The target is a nitroreductase from the Terrabacteria group.

Target sequence: MAEDLPALNKDQIESAQYVIALFSDTDLVQRARKIARIGSKNLPDDMIGYFMETLPARFADFDEQTKGEYLALNAGLVAMNLVLALTDQGISSNIILGFDKTKTNTILDIDERFRPELLITVGYTDEKIEPSYRLPVDEIIEER

Starting minibinder: MLQSVLIVVISPDGDDDPYRVVAVVDDDDDDIMAVTVLPPDGRLILEAYDSEGRLKKRYVVDAR

The predicted pose of the binder on its target:
């Protein structure tokens, strides 16, 4: 509380070997069309039209809230996959949600079509627990 | 899973550019992404796999 929330959590970023910024593509209809086109290459001709029409149409029906919830959930699943892959190889990682998402596209020069969801630090990250940001384990877990 | 994500890789080793982008990965195929960092050179490697578990693409990121 003594300091403003940083645009991209600079201290944690600088202590990592790499940082992954994960963005969702807000154009779900365009993505759905692309996926349907790729997937339809193995379908009978009489099913291609159905698949190409149905999948994008389902996403076109999302209201803004449903779309936002879907994008965030999908990004979280991708992030966990990345973290599990890193952990399997013994590589440190940390997911950061507390950054200024309104400035991220400009700072990273990423088109506004893409919505920033989270940051993942990769490597170098110390295992120390910072009291002002993260609680110690003995305050989270009680063994009985 | 619908592959509707963009992966942007930052290397913090830049002098005057603490948010230096060194890779942008936009893979909207039905791939599964895996991440690895390989000692001793510390390069970041992203791997995309197809729905049958075969490696389709490998992105090698070298911040140096």
């Amino acid at each position: 509380m003594a300091e403003d929330l940083p645009a991209l959590n600079k201290d944690q970023i600088e202590s990592a070997q790499y940082v992954i910024a994960l963005f969702s593509d807000t154009d779900l209809v365009q993505r759905a069309r692309k996926i349907a086109r790729i997937g339809s290459k193995n379908l009978p001709d009489d099913m291609i039209g159905y698949f190409m029409e149905t999948l994008p149409a389902r996403f076109a029906d999302f209201d803004e809230q449903t779309k936002g919830e879907y994008l965030a959930l999908n990004a979280g699943l991708v992030a966990m996959n990345l973290v599990l892959a890193l952990t399997d190889q013994g590589i440190s990682s940390n997911i950061i949600l507390g950054f200024d998402k309104t400035k991220t596209n400009t700072i990273l020069d990423i088109d506004e079509r893409f919505r920033p969801e989270l940051l993942i630090t990769v490597g170098y990250t110390d295992e120390k627990i910072e009291p002002s940001y993260r609680l110690p384990v003995d305050e989270i877990i009680e063994e009985r | 899973m619908l592959q509707s994500v963009l992966i942007v890789v930052i290397s913090p080793d830049g002098d005057d550019d603490p948010y230096r982008v060194v890779a942008v990965v936009d893979d909207d195929d039905d791939d599964i992404m895996a991440v690895t960092v390989l000692p001793p050179d510390g390069r970041l490697i992203l791997e995309a796999y197809d729905s049958e578990g075969r490696l389709k693409k490998r992105y090698v990121v070298d911040a140096r």

All structures and binding effects described here are computed predictions, not experimental measurements.

## Mutant 1: positions 11 and 28

S11->A with D28->E is likely an improvement over the starting design. Binder S11 has no steady partner, whereas alanine rests against target Y18. The longer E28 keeps the aspartate's salt bridge to target K34 but gives up the one to R31. The added nonpolar contact may explain the gain, though neither mutation is tested alone. This mutant becomes the baseline, the best design so far.

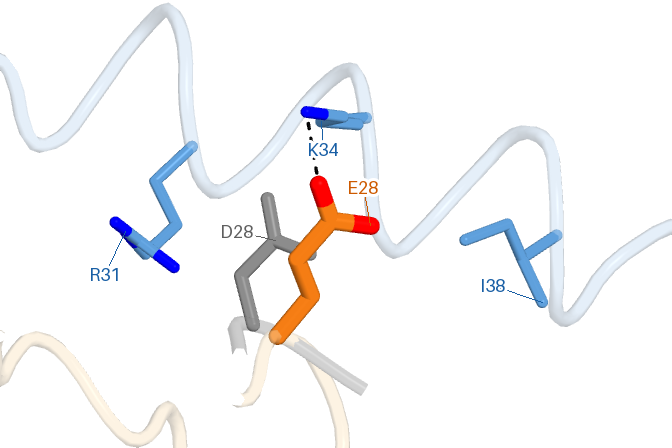
D28->E near target R31, K34 and I38, with the old side chain gray, the new one orange and target residues blue. Here and below, any dashes link polar atoms that lie close in one sampled model; the text goes by what most predictions agree on, which may be fewer bonds.

## Mutant 2: positions 10 and 44

Versus the baseline, I10->M with L44->F is predicted to bind far worse. Binder I10, in the first strand, pairs its backbone with target V19 and lies against V19 and L108, while L44, in the fourth, holds target Y18. Both replacements remain hydrophobic, yet the mutant cannot be placed reliably, suggesting that shape matters at one or both sites.

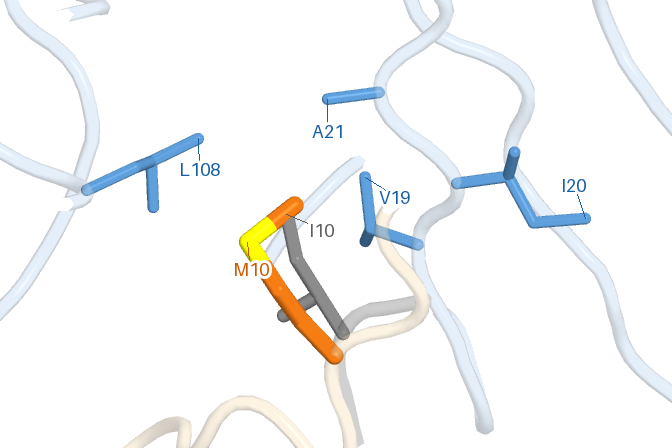
I10->M with target V19, I20, A21 and L108.

## Mutant 3: positions 4 and 12

S4->N with P12->R is expected to lower affinity sharply. Binder N4 keeps the backbone bond to target D25 and adds contacts with L28 and N74. However, R12 trades the loop proline's fit against target I13 and E14 for glancing contacts, and binder P18 leaves target K10. Loosening this loop may outweigh what the asparagine adds.

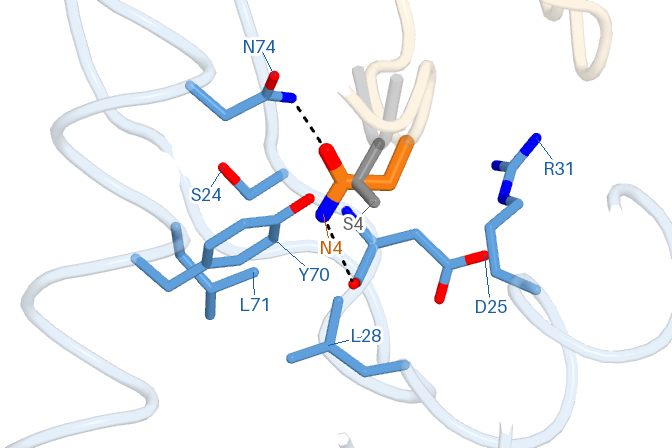
S4->N among target residues including D25, L28 and N74.

## Mutant 4: positions 10 and 19

With I10->R and Y19->F, the modelled binder associates much less readily, and its position is uncertain. Arginine brings a charge to the hydrophobic site between target V19 and L108. Phenylalanine removes the hydroxyl from a loop residue lying against target L8, K10, I13 and I107. Burying the charge seems the likelier cause.

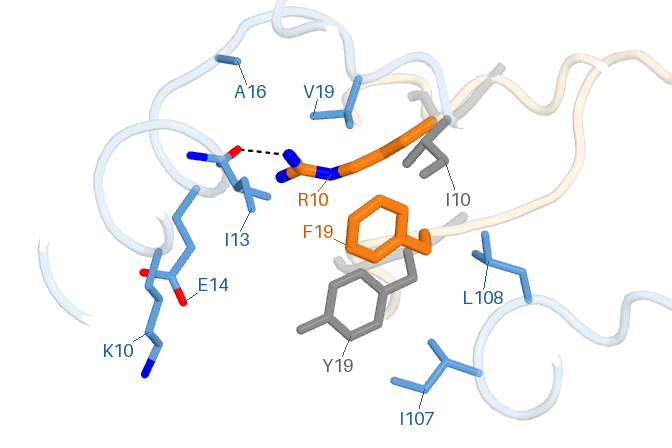
Y19->F and I10->R near target I13, V19, I107 and L108.

## Mutant 5: positions 12 and 36

P12->R with T36->A is a probable severe impairment. Binder R12 forms a backbone bond with target Q17 but loses I13, as does binder Y19. In the third strand, A36 exchanges threonine's hydrogen bond to target Q89 for contact with L86. Either change could be costly, although disruption around arginine 12 recalls mutant 3.

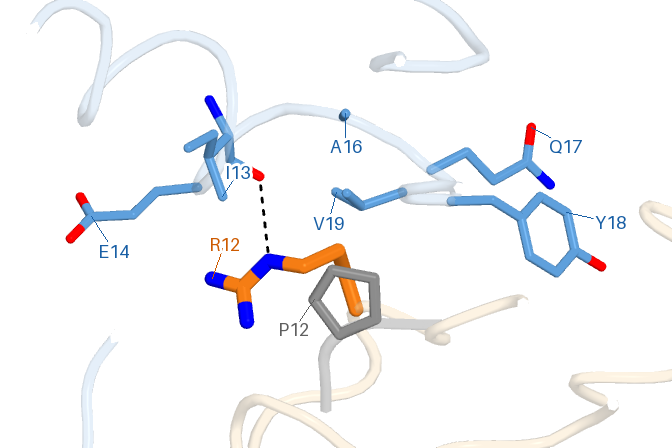
P12->R beside target I13, E14 and A16 to V19.

## Mutant 6: positions 8 and 9

Against the baseline, V8->M with V9->Y is computed to be far weaker, with no dependable binding mode. Binder V8 pairs its backbone with target A21 and meets F23 and I110; V9 only grazes target Y18 and V19. Valine favors strand geometry, and larger side chains may prevent the two backbones from pairing.

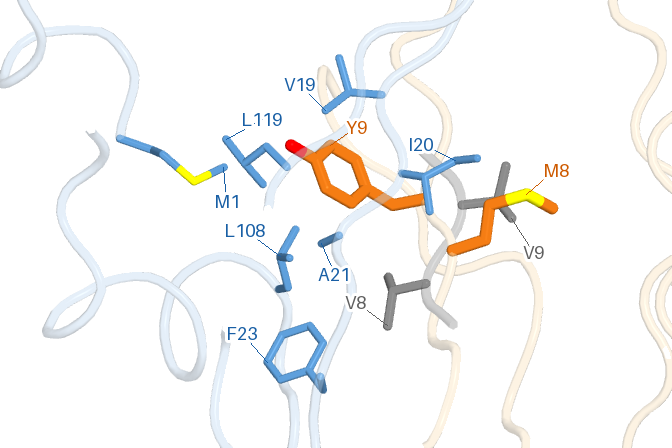
V8->M and V9->Y near target V19, I20, A21 and F23.

## Mutant 7: positions 19 and 26

Y19->H with D26->E is likely a major setback. The smaller histidine retains only target I107 from the tyrosine's broad patch, and binder A11 and P12 lose their contacts too. E26 switches its salt bridge from target R31 to R113 and approaches target D25, a like charge. Lost packing and repulsion could both contribute.

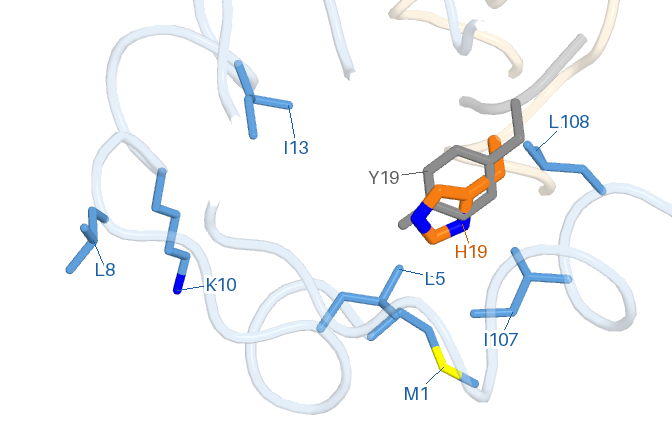
Y19->H among target residues including L8, K10, I13 and I107.

## Mutant 8: positions 36 and 37

T36->H with V37->S is predicted to bind much worse than the baseline. Binder H36 touches target Q89 without threonine's hydrogen bond, and binder V35 loses its own bond to Q89. Serine scarcely reaches target I91, where valine covered both I91 and Y18, so this hydrophobic patch is probably left underfilled.

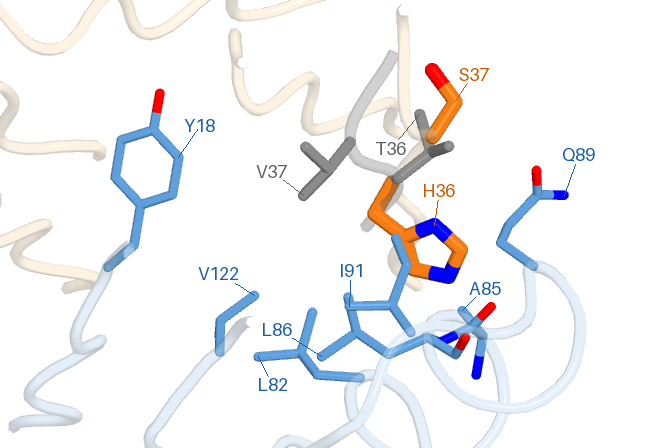
V37->S and T36->H near target Y18, L86, Q89 and I91.

## Mutant 9: positions 18 and 44

P18->E with L44->K is expected to reduce affinity greatly, and no trustworthy complex emerges. Glutamate might complement target K10, which binder P18 touches, but it removes a constraint on the loop. Lysine puts a charge where leucine met the ring of target Y18. The effects cannot be separated.

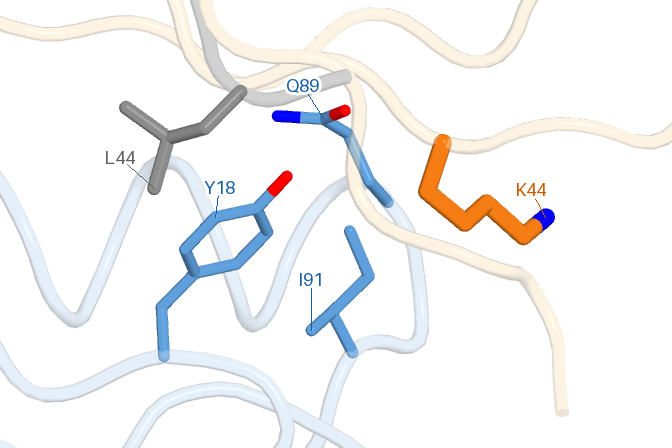
L44->K laid onto the baseline pose, with target Y18, Q89 and I91.

## Mutant 10: positions 9 and 33

Carrying V9->S and M33->Y, the binder is predicted to associate far less readily and finds no convincing placement. Binder V9 only skims the target, and M33 bonds to target N81 through its backbone, so the contacts explain little. Either side chain may instead support the binder's own strands.

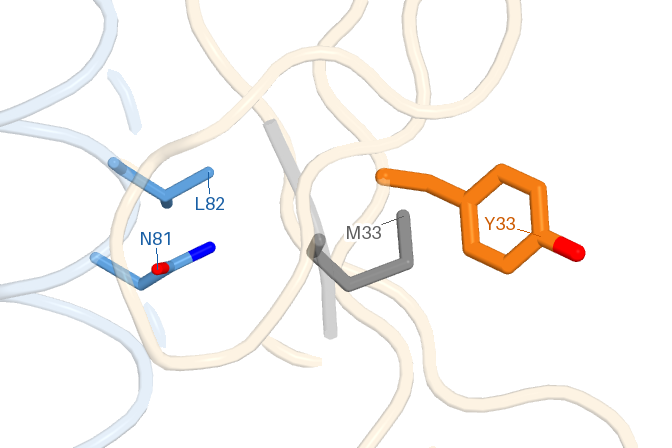
M33->Y laid onto the baseline pose, with target N81 and L82.

## Mutant 11: positions 2, 10 and 63

L2->Y, I10->V and A63->L together are a probable heavy impairment, leaving the pose unresolved. Binder L2 sits among target R31, A32, I35 and F59, where tyrosine may be too bulky. Valine offers less surface to target V19 and L108, while leucine may crowd target Y18. Any of these could be responsible.

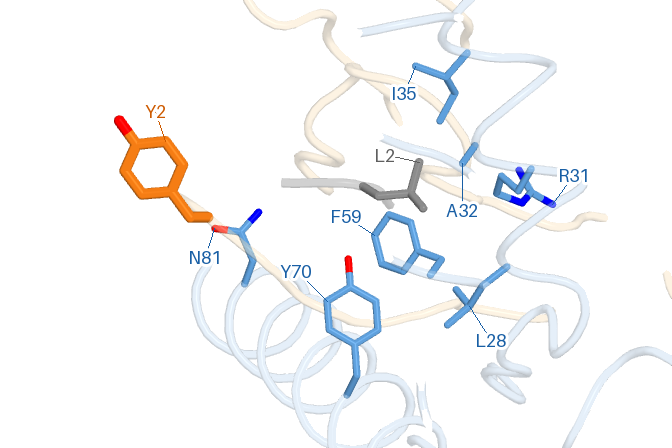
L2->Y laid onto the baseline pose, near target R31, A32, I35 and F59.

## Mutant 12: positions 12, 32 and 37

P12->R, I32->T and V37->D give far weaker computed binding. Binder R12 spreads along target A16 to V19, but binder P18 and Y19 lose target K10 and I13, respectively. Position 32 stays marginal beside target N81. D37 abandons target Y18 and I91, echoing mutant 8, where a polar residue also replaces this valine.

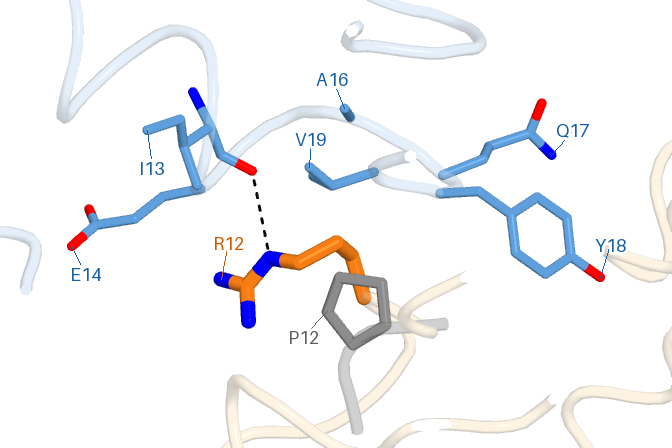
P12->R with target I13, E14 and A16 to V19.

## Mutant 13: positions 34, 36 and 63

A34->I, T36->A and A63->P are likely an improvement. Binder A36 rests against target L86 and bonds to Q89 through its backbone, while binder L38 gains target Q17. I34 makes only light contact, and P63 stays on target Y18; they may stabilize the strand and loop, respectively. Credit cannot be divided, but threonine 36 is evidently dispensable here. All three mutations enter the new baseline.

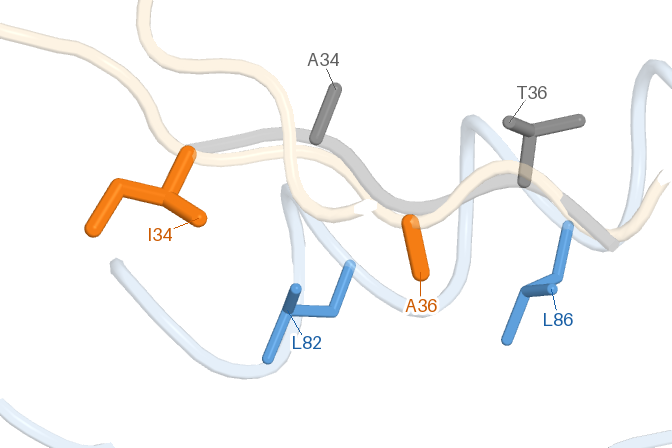
T36->A and A34->I near target L82 and L86, with the old binder laid onto the new pose.

## Mutant 14: positions 3, 12 and 52

Versus this baseline, Q3->N, P12->R and E52->D are predicted to bind worse. Binder position 3 remains peripheral, and 52 has no steady target contact. R12 again runs along target A16 to V19, while binder Y19 loses target I13. Every mutant carrying this arginine declines, suggesting that its added hydrogen bonds do not replace the proline's hold on the loop.

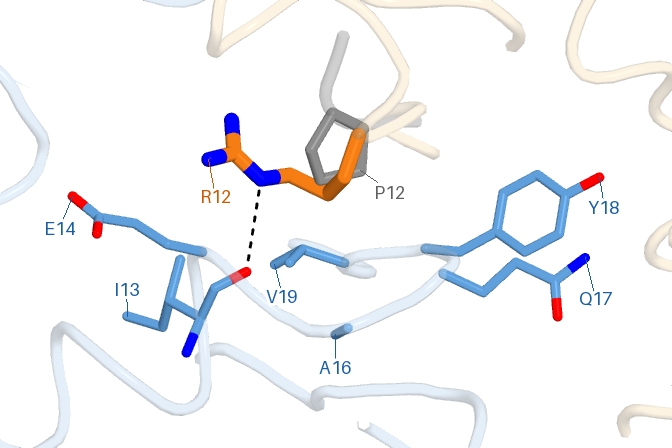
P12->R alongside target I13, E14 and A16 to V19.

## Mutant 15: positions 3, 5 and 30

Q3->T, V5->L and D30->Y are expected to preserve affinity. Binder T3 stays peripheral, L5 keeps target V78 while exchanging L22 for S24 and A75, and Y30 moves from target I35 to L43. Binder L2 loses several partners. Gains and losses may cancel, and the baseline stands.

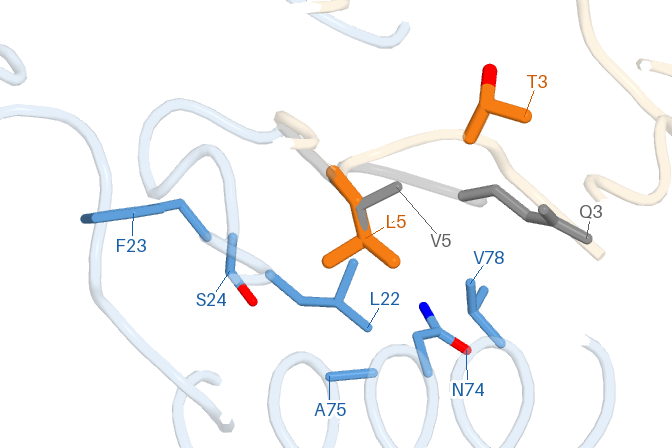
V5->L and Q3->T near target L22, S24, A75 and V78.

## Mutant 16: positions 15, 19 and 46

With D15->E, Y19->R and L46->F, predicted association is much poorer. Binder E15 escapes the like charge of target E14, and F46 gains packing against target I20 and L82. Yet R19 leaves target I13 and I107 for the backbone of E14 and A16, and binder P12 loses its contacts. As in mutant 7, the loop seems to suffer without the tyrosine.

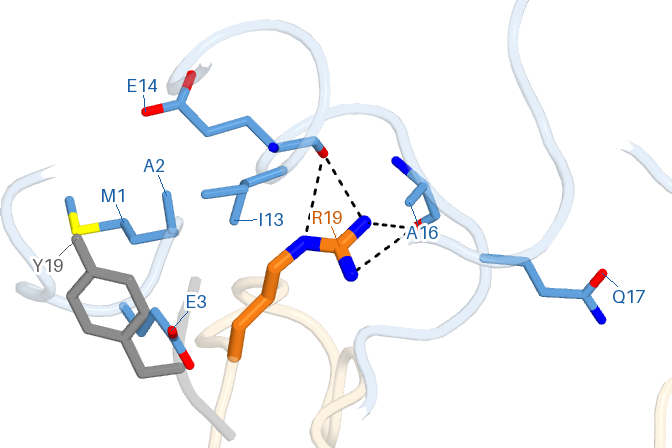
Y19->R near target I13, E14, A16 and Q17.

## Mutant 17: positions 2, 34 and 35

L2->M, I34->L and V35->E are a probable wash. Binder M2 gives up leucine's site around target I35, F59 and Y70 for V78. L34 adds a backbone bond to target N81, and E35 keeps contact with target A85. The leucine's site appears negotiable, or its loss is offset. The baseline is retained.

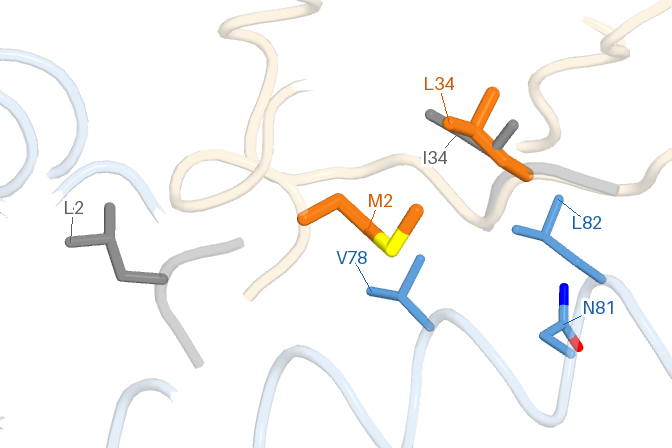
L2->M and I34->L near target V78, N81 and L82, with the old binder laid onto the new pose.

## Mutant 18: positions 4, 28 and 44

S4->Y, E28->W and L44->V are computed to be far weaker, without a credible pose. Tyrosine adds bulk where binder S4 pairs with target D25, tryptophan cannot form a salt bridge to target K34, and valine shortens the reach toward target Y18 and I20. Each is a plausible cause.

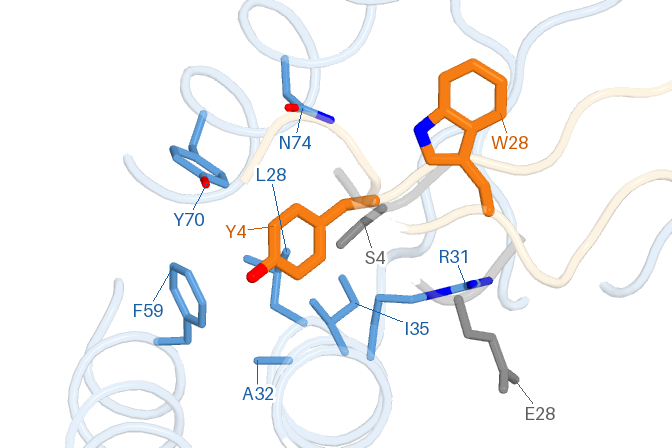
S4->Y and E28->W near target L28, R31, I35 and N74.

## What the target wants

The best design is mutant 13, which carries S11->A, D28->E, A34->I, T36->A and A63->P. It has a confidently modelled interface and is predicted to bind far better than the start.

Final sequence: MLQSVLIVVIAPDGDDDPYRVVAVVDDEDDDIMIVAVLPPDGRLILEAYDSEGRLKKRYVVDPR

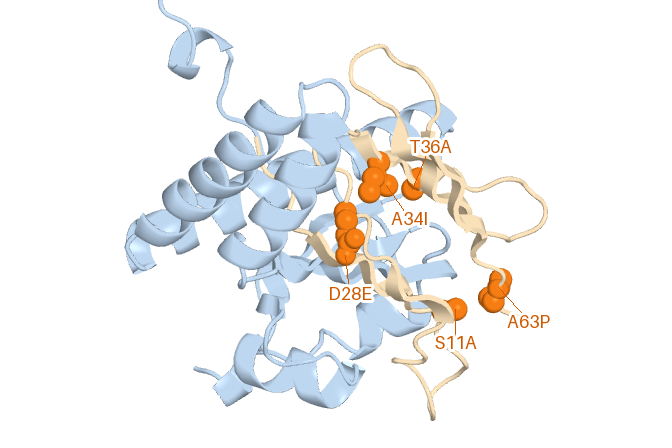
The final complex, with the target pale blue, the binder pale orange and changed side chains as orange spheres.

The predictions favor an intact paired strand, in which binder S4, L6, V8 and I10 bond to the backbone of target D25, F23, A21 and V19. They favor aliphatic side chains along it, especially the original valines at 8 and 9 and isoleucine at 10. Binder P12 and Y19 appear to secure the loop against target I13 and I107.

Target Y18 is best served by nonpolar neighbors, namely binder A11, L38, L44 and P63. Alanine at binder 36 suits target L86, valine is favored at 37, and acidic residues at 26 and 28 complement target R31 and K34. Binder positions 2, 3, 5, 30, 34 and 35 tolerate some change.

Because mutations always come in combination, individual blame remains an inference. Still, the predictions argue against arginine at binder 12, polar or charged residues at 10, 37 and 44, extra bulk at 8 and 9, and trading the packing of Y19 for polar contacts.